Side-chain edits to a nanobody against the HrpA C-terminal domain

The starting design is a 124-residue nanobody modelled against a bacterial RNA helicase HrpA C-terminal domain-containing protein. All three of its binding loops (CDRs) rest on a largely helical surface.

Target sequence, possibly one domain of the protein: MAVRLDRFAGGAERDAKHAATLAELWKLYEERSSKLRKAALSDDNLEEFRWQLEELRVSLFAQELKTPQPVSVKRLKKMWEAVVR

Starting nanobody: QVQLVESGGGLVQAGGSLTLSCVASGRIQSSAIVGWFRQAPGKEREFVAAILWGGSSTNYADSVKGRFTISRDDAKNTVYLQMNSLKPEETAVYYCAADLPPSYDSRGKSYDYWGQGTQVTVSS

This is the structural model for those sequences.
């Protein structure tokens, strides 16, 4: 926690915004996934979205590790819209 | 908003076939669940079949498996229920229904939409 508090002016605030958005996206995923499960249906695009959410969470946790493809909150919001499109 | 209109119902002999259609006016999202329900006189509405709009995943009530097939045509914004080997106890009003997922901007709200129903009568 101390490291996150002393890093760069917008970092803690940006991290808090990212966490809140991730939580809302996770809730949307869980609610939709629950409805599909009750209907005995499966949606591969929704499960890919889950993996992308997990990749973003891991990326934010391990900041000194670079991923081959950066994941962003804005991209995940677009992915959600595409999944529910 | 989405409006659903069923058609294709009518009178058929036992052992016969019918195809029901459900045309949607408005956009159906790829993760939407679209399905058929039926209600016989004096009975509760019951599930018949469902399909994931943006995929090939389907589900059927046990009583219709192997005889009924749900499908969709994206270009016509239409879901079909092919009913074969119909039985007299399948006489009912058949309803199309949709459960649309929310957008992120609408913050987790989802909507249920129902058609007006189409009568299927199977004579013995």
């Amino acid at each position: 926690m101390a490291v996150r508090l002393d890093r760069f002016a917008g970092g803690a605030e940006r991290d808090a915004k990212h966490a809140a958005t991730l939580a809302e996206l996770w809730k949307l995923y869980e609610e939709r996934s629950s409805k599909l499960r009750k209907a005995a249906l499966s949606d591969d695009n929704l499960e890919e979205f889950r993996w992308q959410l997990e990749e973003l969470r891991v990326s934010l946790f391990a900041q000194e590790l670079k991923t081959p493809q950066p994941v962003s909150v804005k991209r995940l919001k677009k992915m959600w819209e595409a999944v529910v499109r | 908003q989405v409006q659903l209109v069923e058609s294709g119902g009518g009178l058929v002999q036992a052992g016969g076939s019918l195809t029901l259609s459900c045309v949607a006016s408005g956009r159906i999202q790829s993760s939407a669940i679209v399905g058929w329900f039926r209600q016989a006189p004096g009975k509760e509405r019951e599930f018949v079949a469902a399909i994931l709009w943006g995929g090939s995943s389907t589900n059927y009530a046990d009583s219709v498996k192997g005889r009924f097939t749900i499908s969709r045509d994206d270009a016509k914004n239409t879901v079909y229920l092919q009913m074969n080997s119909l039985k007299p106890e399948e006489t009912a009003v058949y309803y199309c229904a949709a459960d649309l997922p929310p957008s992120y901007d609408s913050r987790g709200k989802s909507y249920d939409y129902w058609g007006q129903g189409t009568q299927v009568t199977v004579s013995s």

Numbering is sequential along each chain and follows no antibody scheme. CDR1 lies against the target's C-terminal Val83 to Arg85, and CDR2 follows the target from Ala39 to Asp43. In CDR3, Asp99 forms salt bridges with target Arg32 and Lys35, Arg107 pairs with target Glu24, and Tyr104 lies against the helices bearing target Leu25 and Lys77.

All structures and outcomes here are computed, and none comes from an assay. Each mutant is made by editing the parent, the best nanobody so far, and is compared with it.

Mutant 1. The edits are Gln29 to Trp, Ala50 to Met and Leu52 to Asn. In the parent, Gln29 lies against target Val84 and Arg85, Ala50 grazes target Leu41, and Leu52 meets target Asp43. The combination likely disfavors complex formation and is dropped. No reliable pose emerges, so crowding by the larger Trp and Met is only one possible cause.

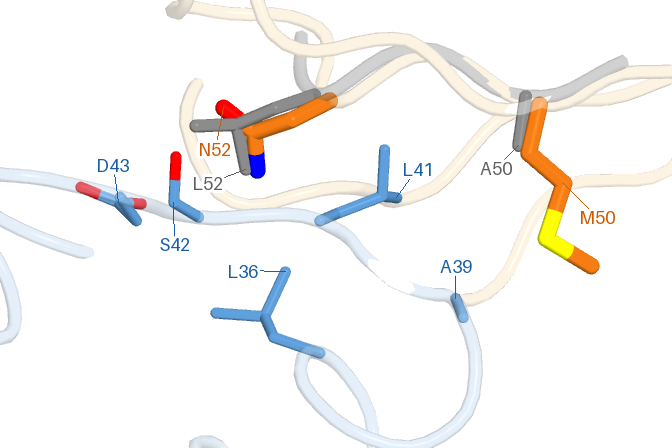
Leu52 to Asn and Ala50 to Met near target Leu41 and Asp43, with old side chains gray, new ones orange and target residues blue. Each close-up shows one of several predicted models, with close polar atoms joined by dashes; the discussion ignores those that don't recur across predictions.

Mutant 2. Ser57 changes to Leu, Tyr104 to Pro and Gly108 to Leu. Ser57 hydrogen-bonds to the backbone of target Ser42, and Gly108 brushes target Leu28. Tyr104 contacts target Leu25, Leu28 and Lys77 and hydrogen-bonds to Glu24 and, through its backbone, Glu81. With these edits, predicted affinity falls sharply. The new contacts are uncertain, but proline has neither an aromatic ring nor a backbone NH, so it plausibly fails to replace the tyrosine.

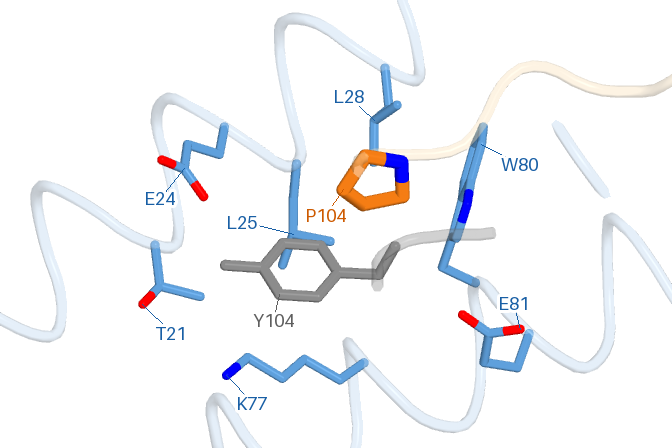
Tyr104 to Pro, laid onto the parent's pose, near target Glu24, Leu25, Lys77 and Glu81.

Mutant 3. Gln29 to Phe is paired with Pro101 to Val. Gln29 contacts target Val84 and Arg85, while Pro101 contacts target Arg32 and Val84. The pair seems inconsequential for predicted binding, and the parent is kept. The pose shifts, leaving Phe29 on Arg85 and Val101 on Val84. Binder Ser31 gains hydrogen bonds to the target's terminal backbone as binder Arg27 and Ser30 lose some, an exchange that may roughly balance.

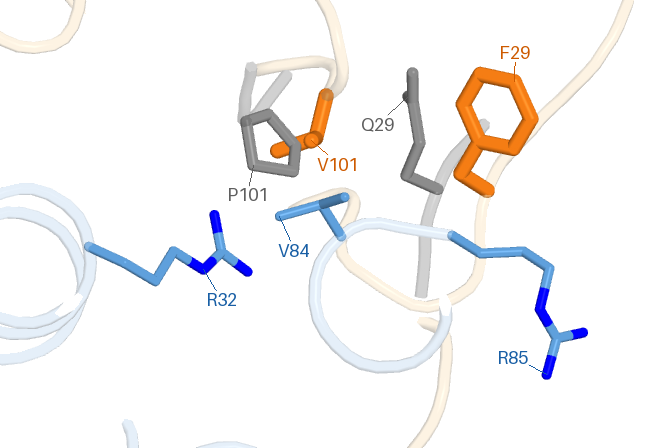
Pro101 to Val and Gln29 to Phe beside target Arg32, Val84 and Arg85.

Mutant 4. The edits are Asn59 to His and Ser110 to Gly. Asn59 hydrogen-bonds to the backbone of target Ala39 and touches Ala40, and Ser110 hydrogen-bonds to target Lys35. If tested, this mutant is expected to come out behind the parent. It cannot be placed with confidence. Glycine has no hydroxyl, and histidine may not match the bonding geometry of asparagine, so either edit could contribute.

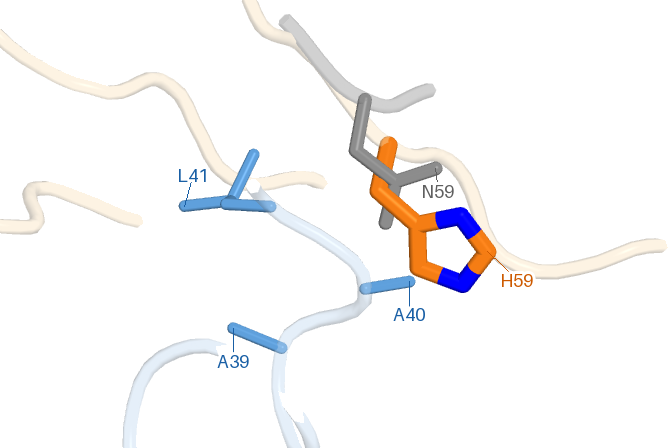
Asn59 to His beside target Ala39, Ala40 and Leu41.

Mutant 5. Ser57 changes to Leu, Pro101 to Val and Tyr104 to Arg. Ser57 sits on target Leu41 and Ser42, Pro101 on target Arg32 and Val84, and Tyr104 on target Leu25, Leu28 and Lys77. These edits likely disfavor complex formation strongly, and no dependable pose results. Leucine cannot make the serine's side-chain hydrogen bond, and a charged arginine may be a poor match for leucines bordered by a lysine.

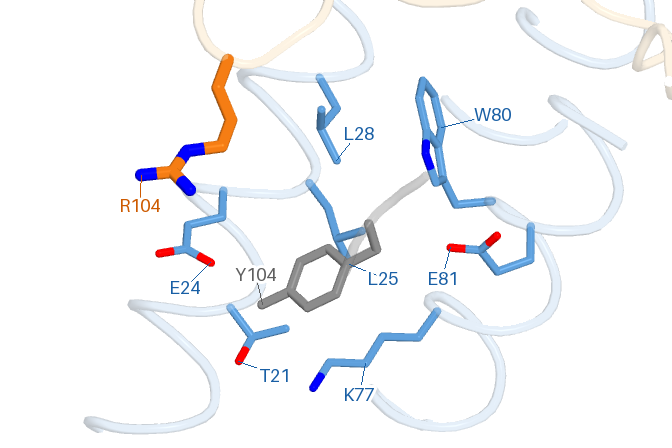
Tyr104 to Arg, laid onto the parent's pose, near target Leu25, Leu28 and Lys77.

Mutant 6. Pro101 to Ala is paired with Tyr111 to Glu. Pro101 rests on target Arg32 and Val84, whereas Tyr111 has no persistent target contact. With these edits, predicted affinity rises, and this mutant becomes the parent. Ala101 keeps the proline's partners, and Glu111 stays off the target. Binder Gln29 gains a hydrogen bond to the target's Val84 backbone, while binder Ser30 loses its bond to Val83. Tyr104 reaches target Thr21 but gives up Leu28 and its hydrogen bond to Glu24. These exchanges do not clearly explain the gain; a less constrained CDR3 or the added negative charge may help.

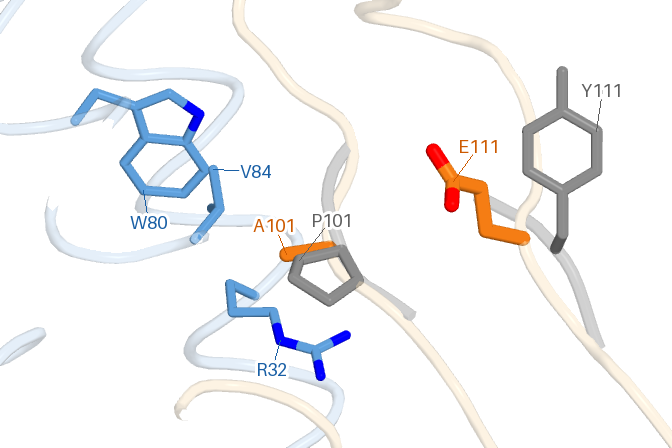
Pro101 to Ala and Tyr111 to Glu, with target Arg32, Trp80 and Val84.

Mutant 7. The edits are Gln29 to Phe, Leu52 to Asn and Ala101 to Val. Gln29 bonds to the backbone of target Val84, Leu52 touches target Asp43, and Ala101 meets target Arg32 and Val84. In this parent, the set seems highly unfavorable to predicted binding. Phe29 loses steady contact with the target, although Asn52 gains hydrogen bonds to target Ser42 and Asp43, and Val101 adds target Trp80. The loss at position 29 may matter, but the contacts alone do not account for so large a drop.

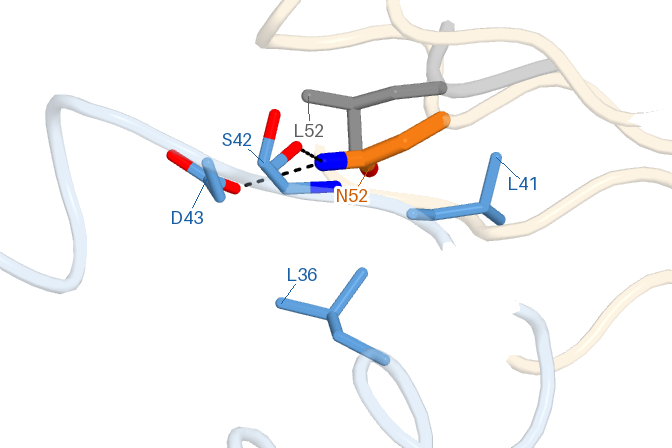
Leu52 to Asn among target Leu36, Leu41, Ser42 and Asp43.

Mutant 8. Ser57 changes to Thr and Asp99 to Lys. Ser57 bonds to the backbone of target Ser42, and Asp99 forms salt bridges with target Arg32 and Lys35. If tested, this mutant should come out far behind the parent. Its pose is unresolved. Charge reversal is the likeliest cause, since lysine would face positive side chains, though the threonine's share cannot be separated.

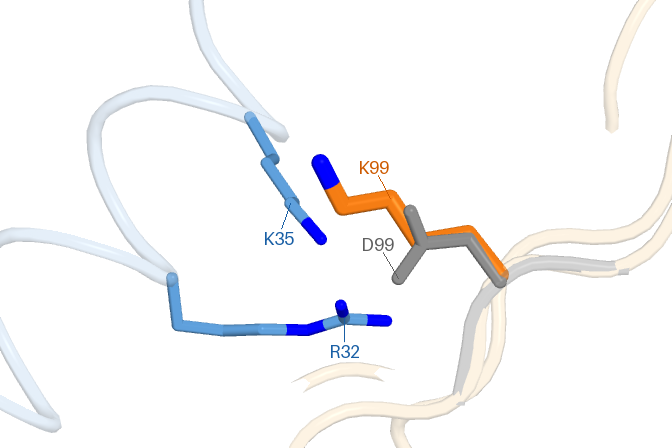
Asp99 to Lys, laid onto the parent's pose, beside target Arg32 and Lys35.

Mutant 9. The edits are Ser31 to Tyr, Tyr104 to Lys and Arg107 to Glu. Ser31 touches target Val83 and bonds through its backbone to Arg32. Tyr104 covers target Thr21, Glu24, Leu25 and Lys77, and Arg107 pairs with that same Glu24. The set likely disfavors complex formation by a wide margin. With no reliable pose, plausible causes include repulsion between Glu107 and target Glu24, loss of the ring at 104, and crowding at 31.

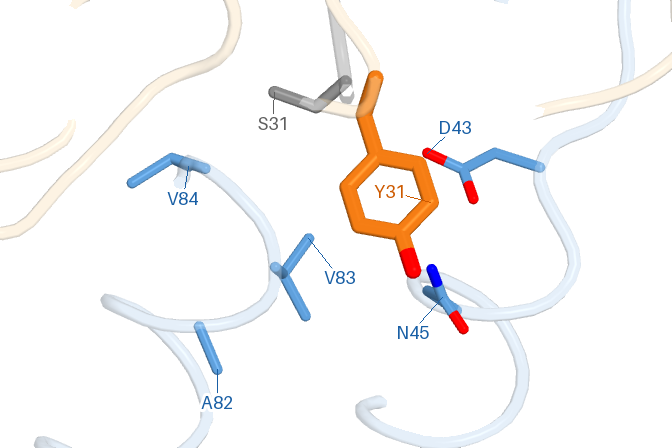
Ser31 to Tyr, laid onto the parent's pose, near target Asp43, Val83 and Val84.

Mutant 10. Gln29 changes to Glu, Ser103 to Pro and Ser110 to Asp. Gln29 contacts target Val84 and Arg85, Ser103 skims target Trp80, Glu81 and Val84, and Ser110 has no steady partner in this parent. With these edits, predicted affinity rises, and all three are carried forward in a new parent. Glu29 stays on Val84 and Arg85, while Pro103 and Asp110 remain peripheral. Binder Ser31 moves from target Val83 to Val84 and hydrogen-bonds to its backbone, and binder Ala101 leaves Val84. Proline may steady the loop, and the acids may complement the target's basic residues, but no edit is isolated.

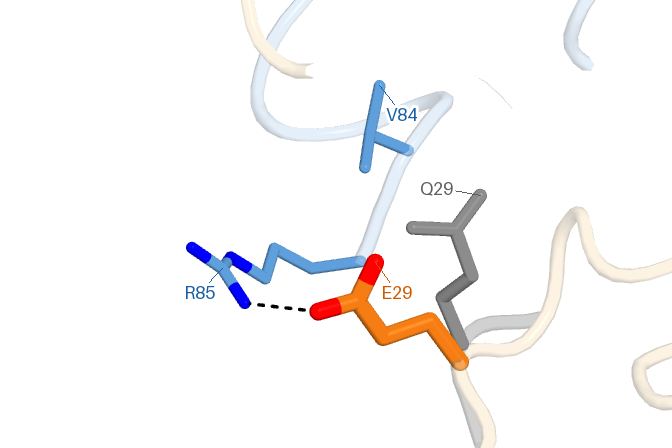
Gln29 to Glu beside target Val84 and Arg85.

Mutant 11. Asn59 to Thr is paired with Ala101 to Val. Asn59 bonds to the backbone of target Ala39, and Ala101 rests on target Arg32. The pair seems strongly unfavorable to predicted binding, and no trustworthy pose is found. Threonine may be too short to keep the asparagine's hydrogen bond, and branched valine may fit this loop less well than alanine.

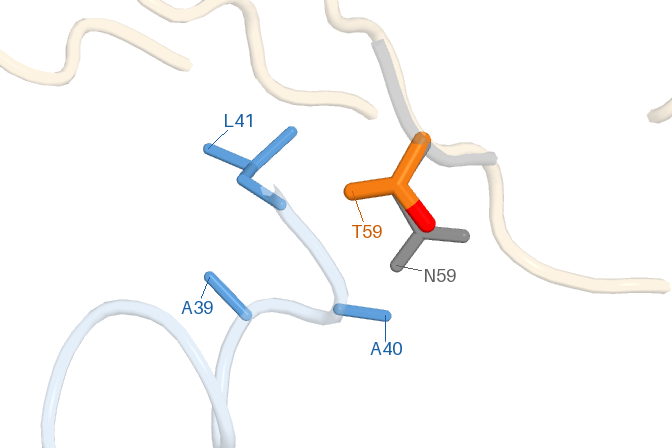
Asn59 to Thr, laid onto the parent's pose, near target Ala39, Ala40 and Leu41.

Mutant 12. The edits are Ser57 to Arg and Tyr104 to Met. Ser57 lies on target Leu41 and Ser42, and Tyr104 spans target Thr21, Glu24, Leu25, Leu28 and Lys77. In a test, this mutant is expected to trail the parent by a long way. Its placement is uncertain. Arginine is probably too long for the serine's close approach, and flexible methionine may not replace a broad, flat ring.

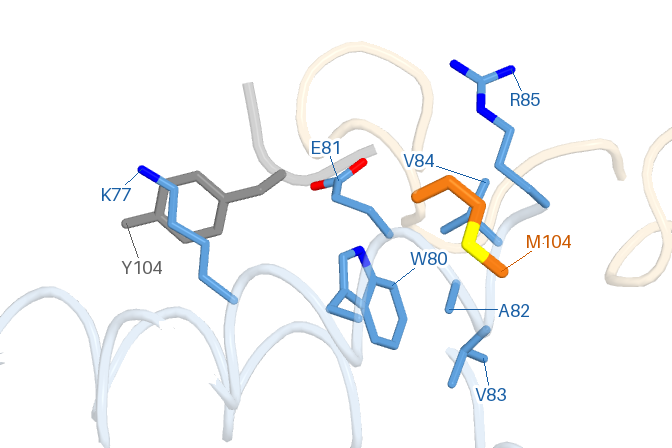
Tyr104 to Met, laid onto the parent's pose, near target Lys77, Trp80 and Glu81.

Mutant 13. Ser31 changes to Met, Leu100 to Asp and Ala101 to Ser. Ser31 hydrogen-bonds to target Arg32 and Val84. Ala101 contacts the same arginine, which Leu100 only grazes. These edits likely disfavor complex formation strongly. The new contacts cannot be assigned, but methionine may push CDR1 away from the target's C-terminus, and the polar replacements may reshape CDR3 beside Asp99.

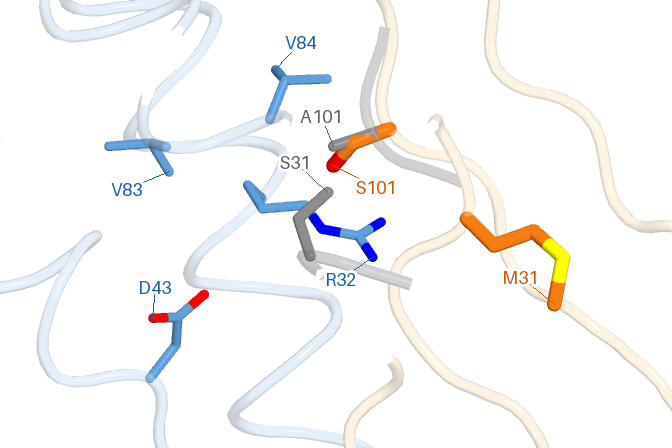
Ser31 to Met and Ala101 to Ser, laid onto the parent's pose, near target Arg32 and Val84.

Mutant 14. The edits are Ser31 to Arg, Ile51 to Asp and Tyr104 to Ser. Ser31 bonds to target Arg32 and Val84, Ile51 lightly touches target Leu41, and Tyr104 covers the patch around target Leu25. With these edits, predicted affinity falls steeply, and no pose is dependable. Bulk at 31 and loss of the ring at 104 are plausible causes. A charge in place of Ile51 may also disturb the nanobody's own packing.

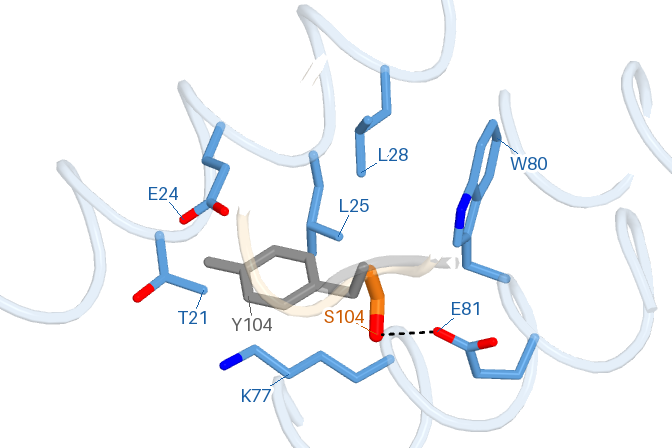
Tyr104 to Ser near target Thr21, Leu25, Leu28 and Lys77.

Mutant 15. Ser56 changes to Gly, Leu100 to Gly and Arg107 to Ser. Ser56 has no lasting target contact, Leu100 grazes target Arg32, and Arg107 lies on target Leu28 while forming a salt bridge with Glu24. The set seems very unfavorable to predicted binding. Neither Gly56 nor Ser107 holds the target, although the Gly100 backbone bonds to Arg32 and Tyr104 regains its hydrogen bond to Glu24. Binder Asp105 comes close to the like-charged target Glu81, and binder Ile33 leaves target Lys35. The lost salt bridge probably contributes, perhaps along with looser loops.

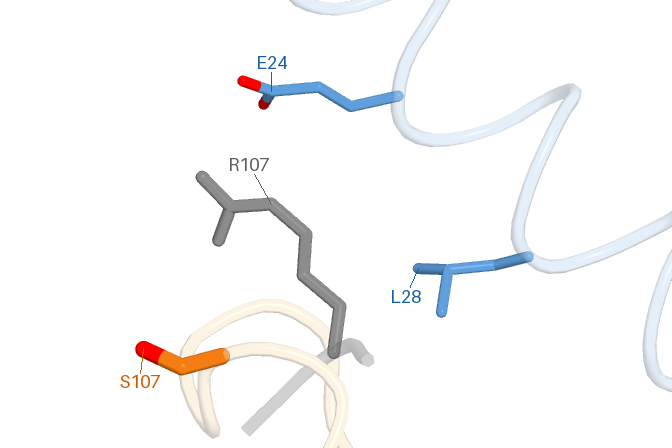
Arg107 to Ser beside target Glu24 and Leu28.

Mutant 16. The edits are Leu52 to Tyr, Tyr104 to Phe and Asp110 to Asn. Leu52 touches target Asp43, Tyr104 covers the patch around target Leu25, and Asp110 has no steady partner. If tested, this mutant should come out far behind the parent. It has no reliable pose, and the cause is unclear: phenylalanine keeps the ring, and the parent's tyrosine hydroxyl makes no hydrogen bond to the target. Added bulk at 52 or lost charge at 110 could matter as much.

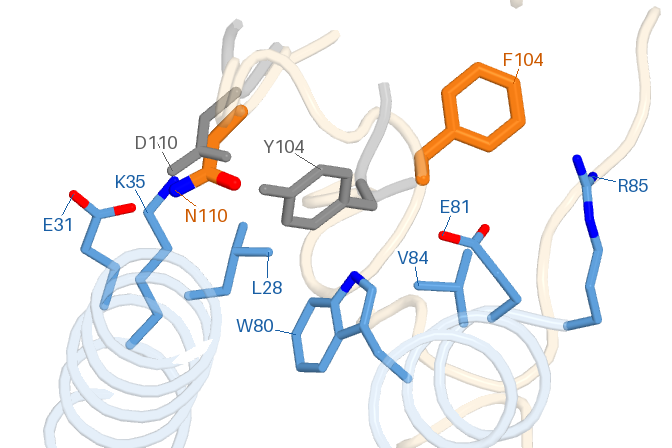
Tyr104 to Phe and Asp110 to Asn, laid onto the parent's pose, near target Leu28, Lys35, Trp80 and Glu81.

The best design is mutant 10, which carries Gln29 to Glu, Pro101 to Ala, Ser103 to Pro, Ser110 to Asp and Tyr111 to Glu. Its predicted binding is far better than that of the starting design, and its interface is modelled with moderate confidence.

Final nanobody: QVQLVESGGGLVQAGGSLTLSCVASGRIESSAIVGWFRQAPGKEREFVAAILWGGSSTNYADSVKGRFTISRDDAKNTVYLQMNSLKPEETAVYYCAADLAPPYDSRGKDEDYWGQGTQVTVSS

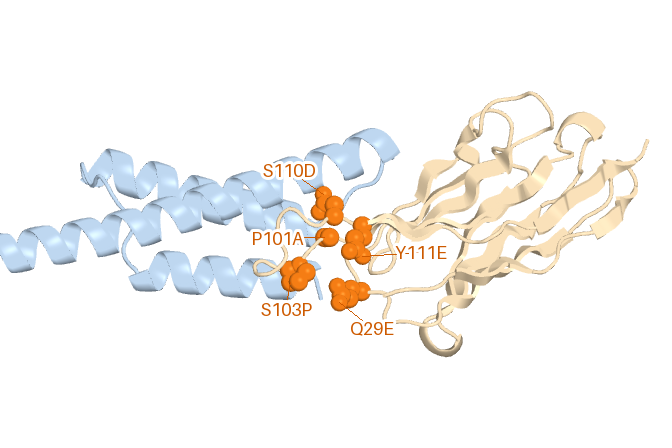
The whole final complex, with the target pale blue, the binder pale orange and side chains that differ from the start as orange spheres.

Because every mutant combines edits, the preferences at single positions are inferences. In CDR3, the predictions favor an acidic Asp99 facing target Arg32 and Lys35, a basic Arg107 facing target Glu24, and Tyr104 spread over target Thr21, Leu25, Leu28 and Lys77. They favor compact hydrogen-bonding residues where the binder meets the target's backbone: Ser31 at target Val84, Ser57 at target Ser42 and Asn59 at target Ala39. Nonpolar Ile33, which is never edited, covers target Leu36 and Leu41, with binder Leu52 nearby on target Asp43.

Around this core, the predictions favor a small Ala101 together with Glu111, and Glu29 together with Pro103 and Asp110. Both sets add negative charge and may adjust the shape of CDR3. The predictions disfavor combinations that reverse or remove the salt-bridging charges, replace Tyr104, Asn59 or Leu52, or enlarge the serines at 31 and 57.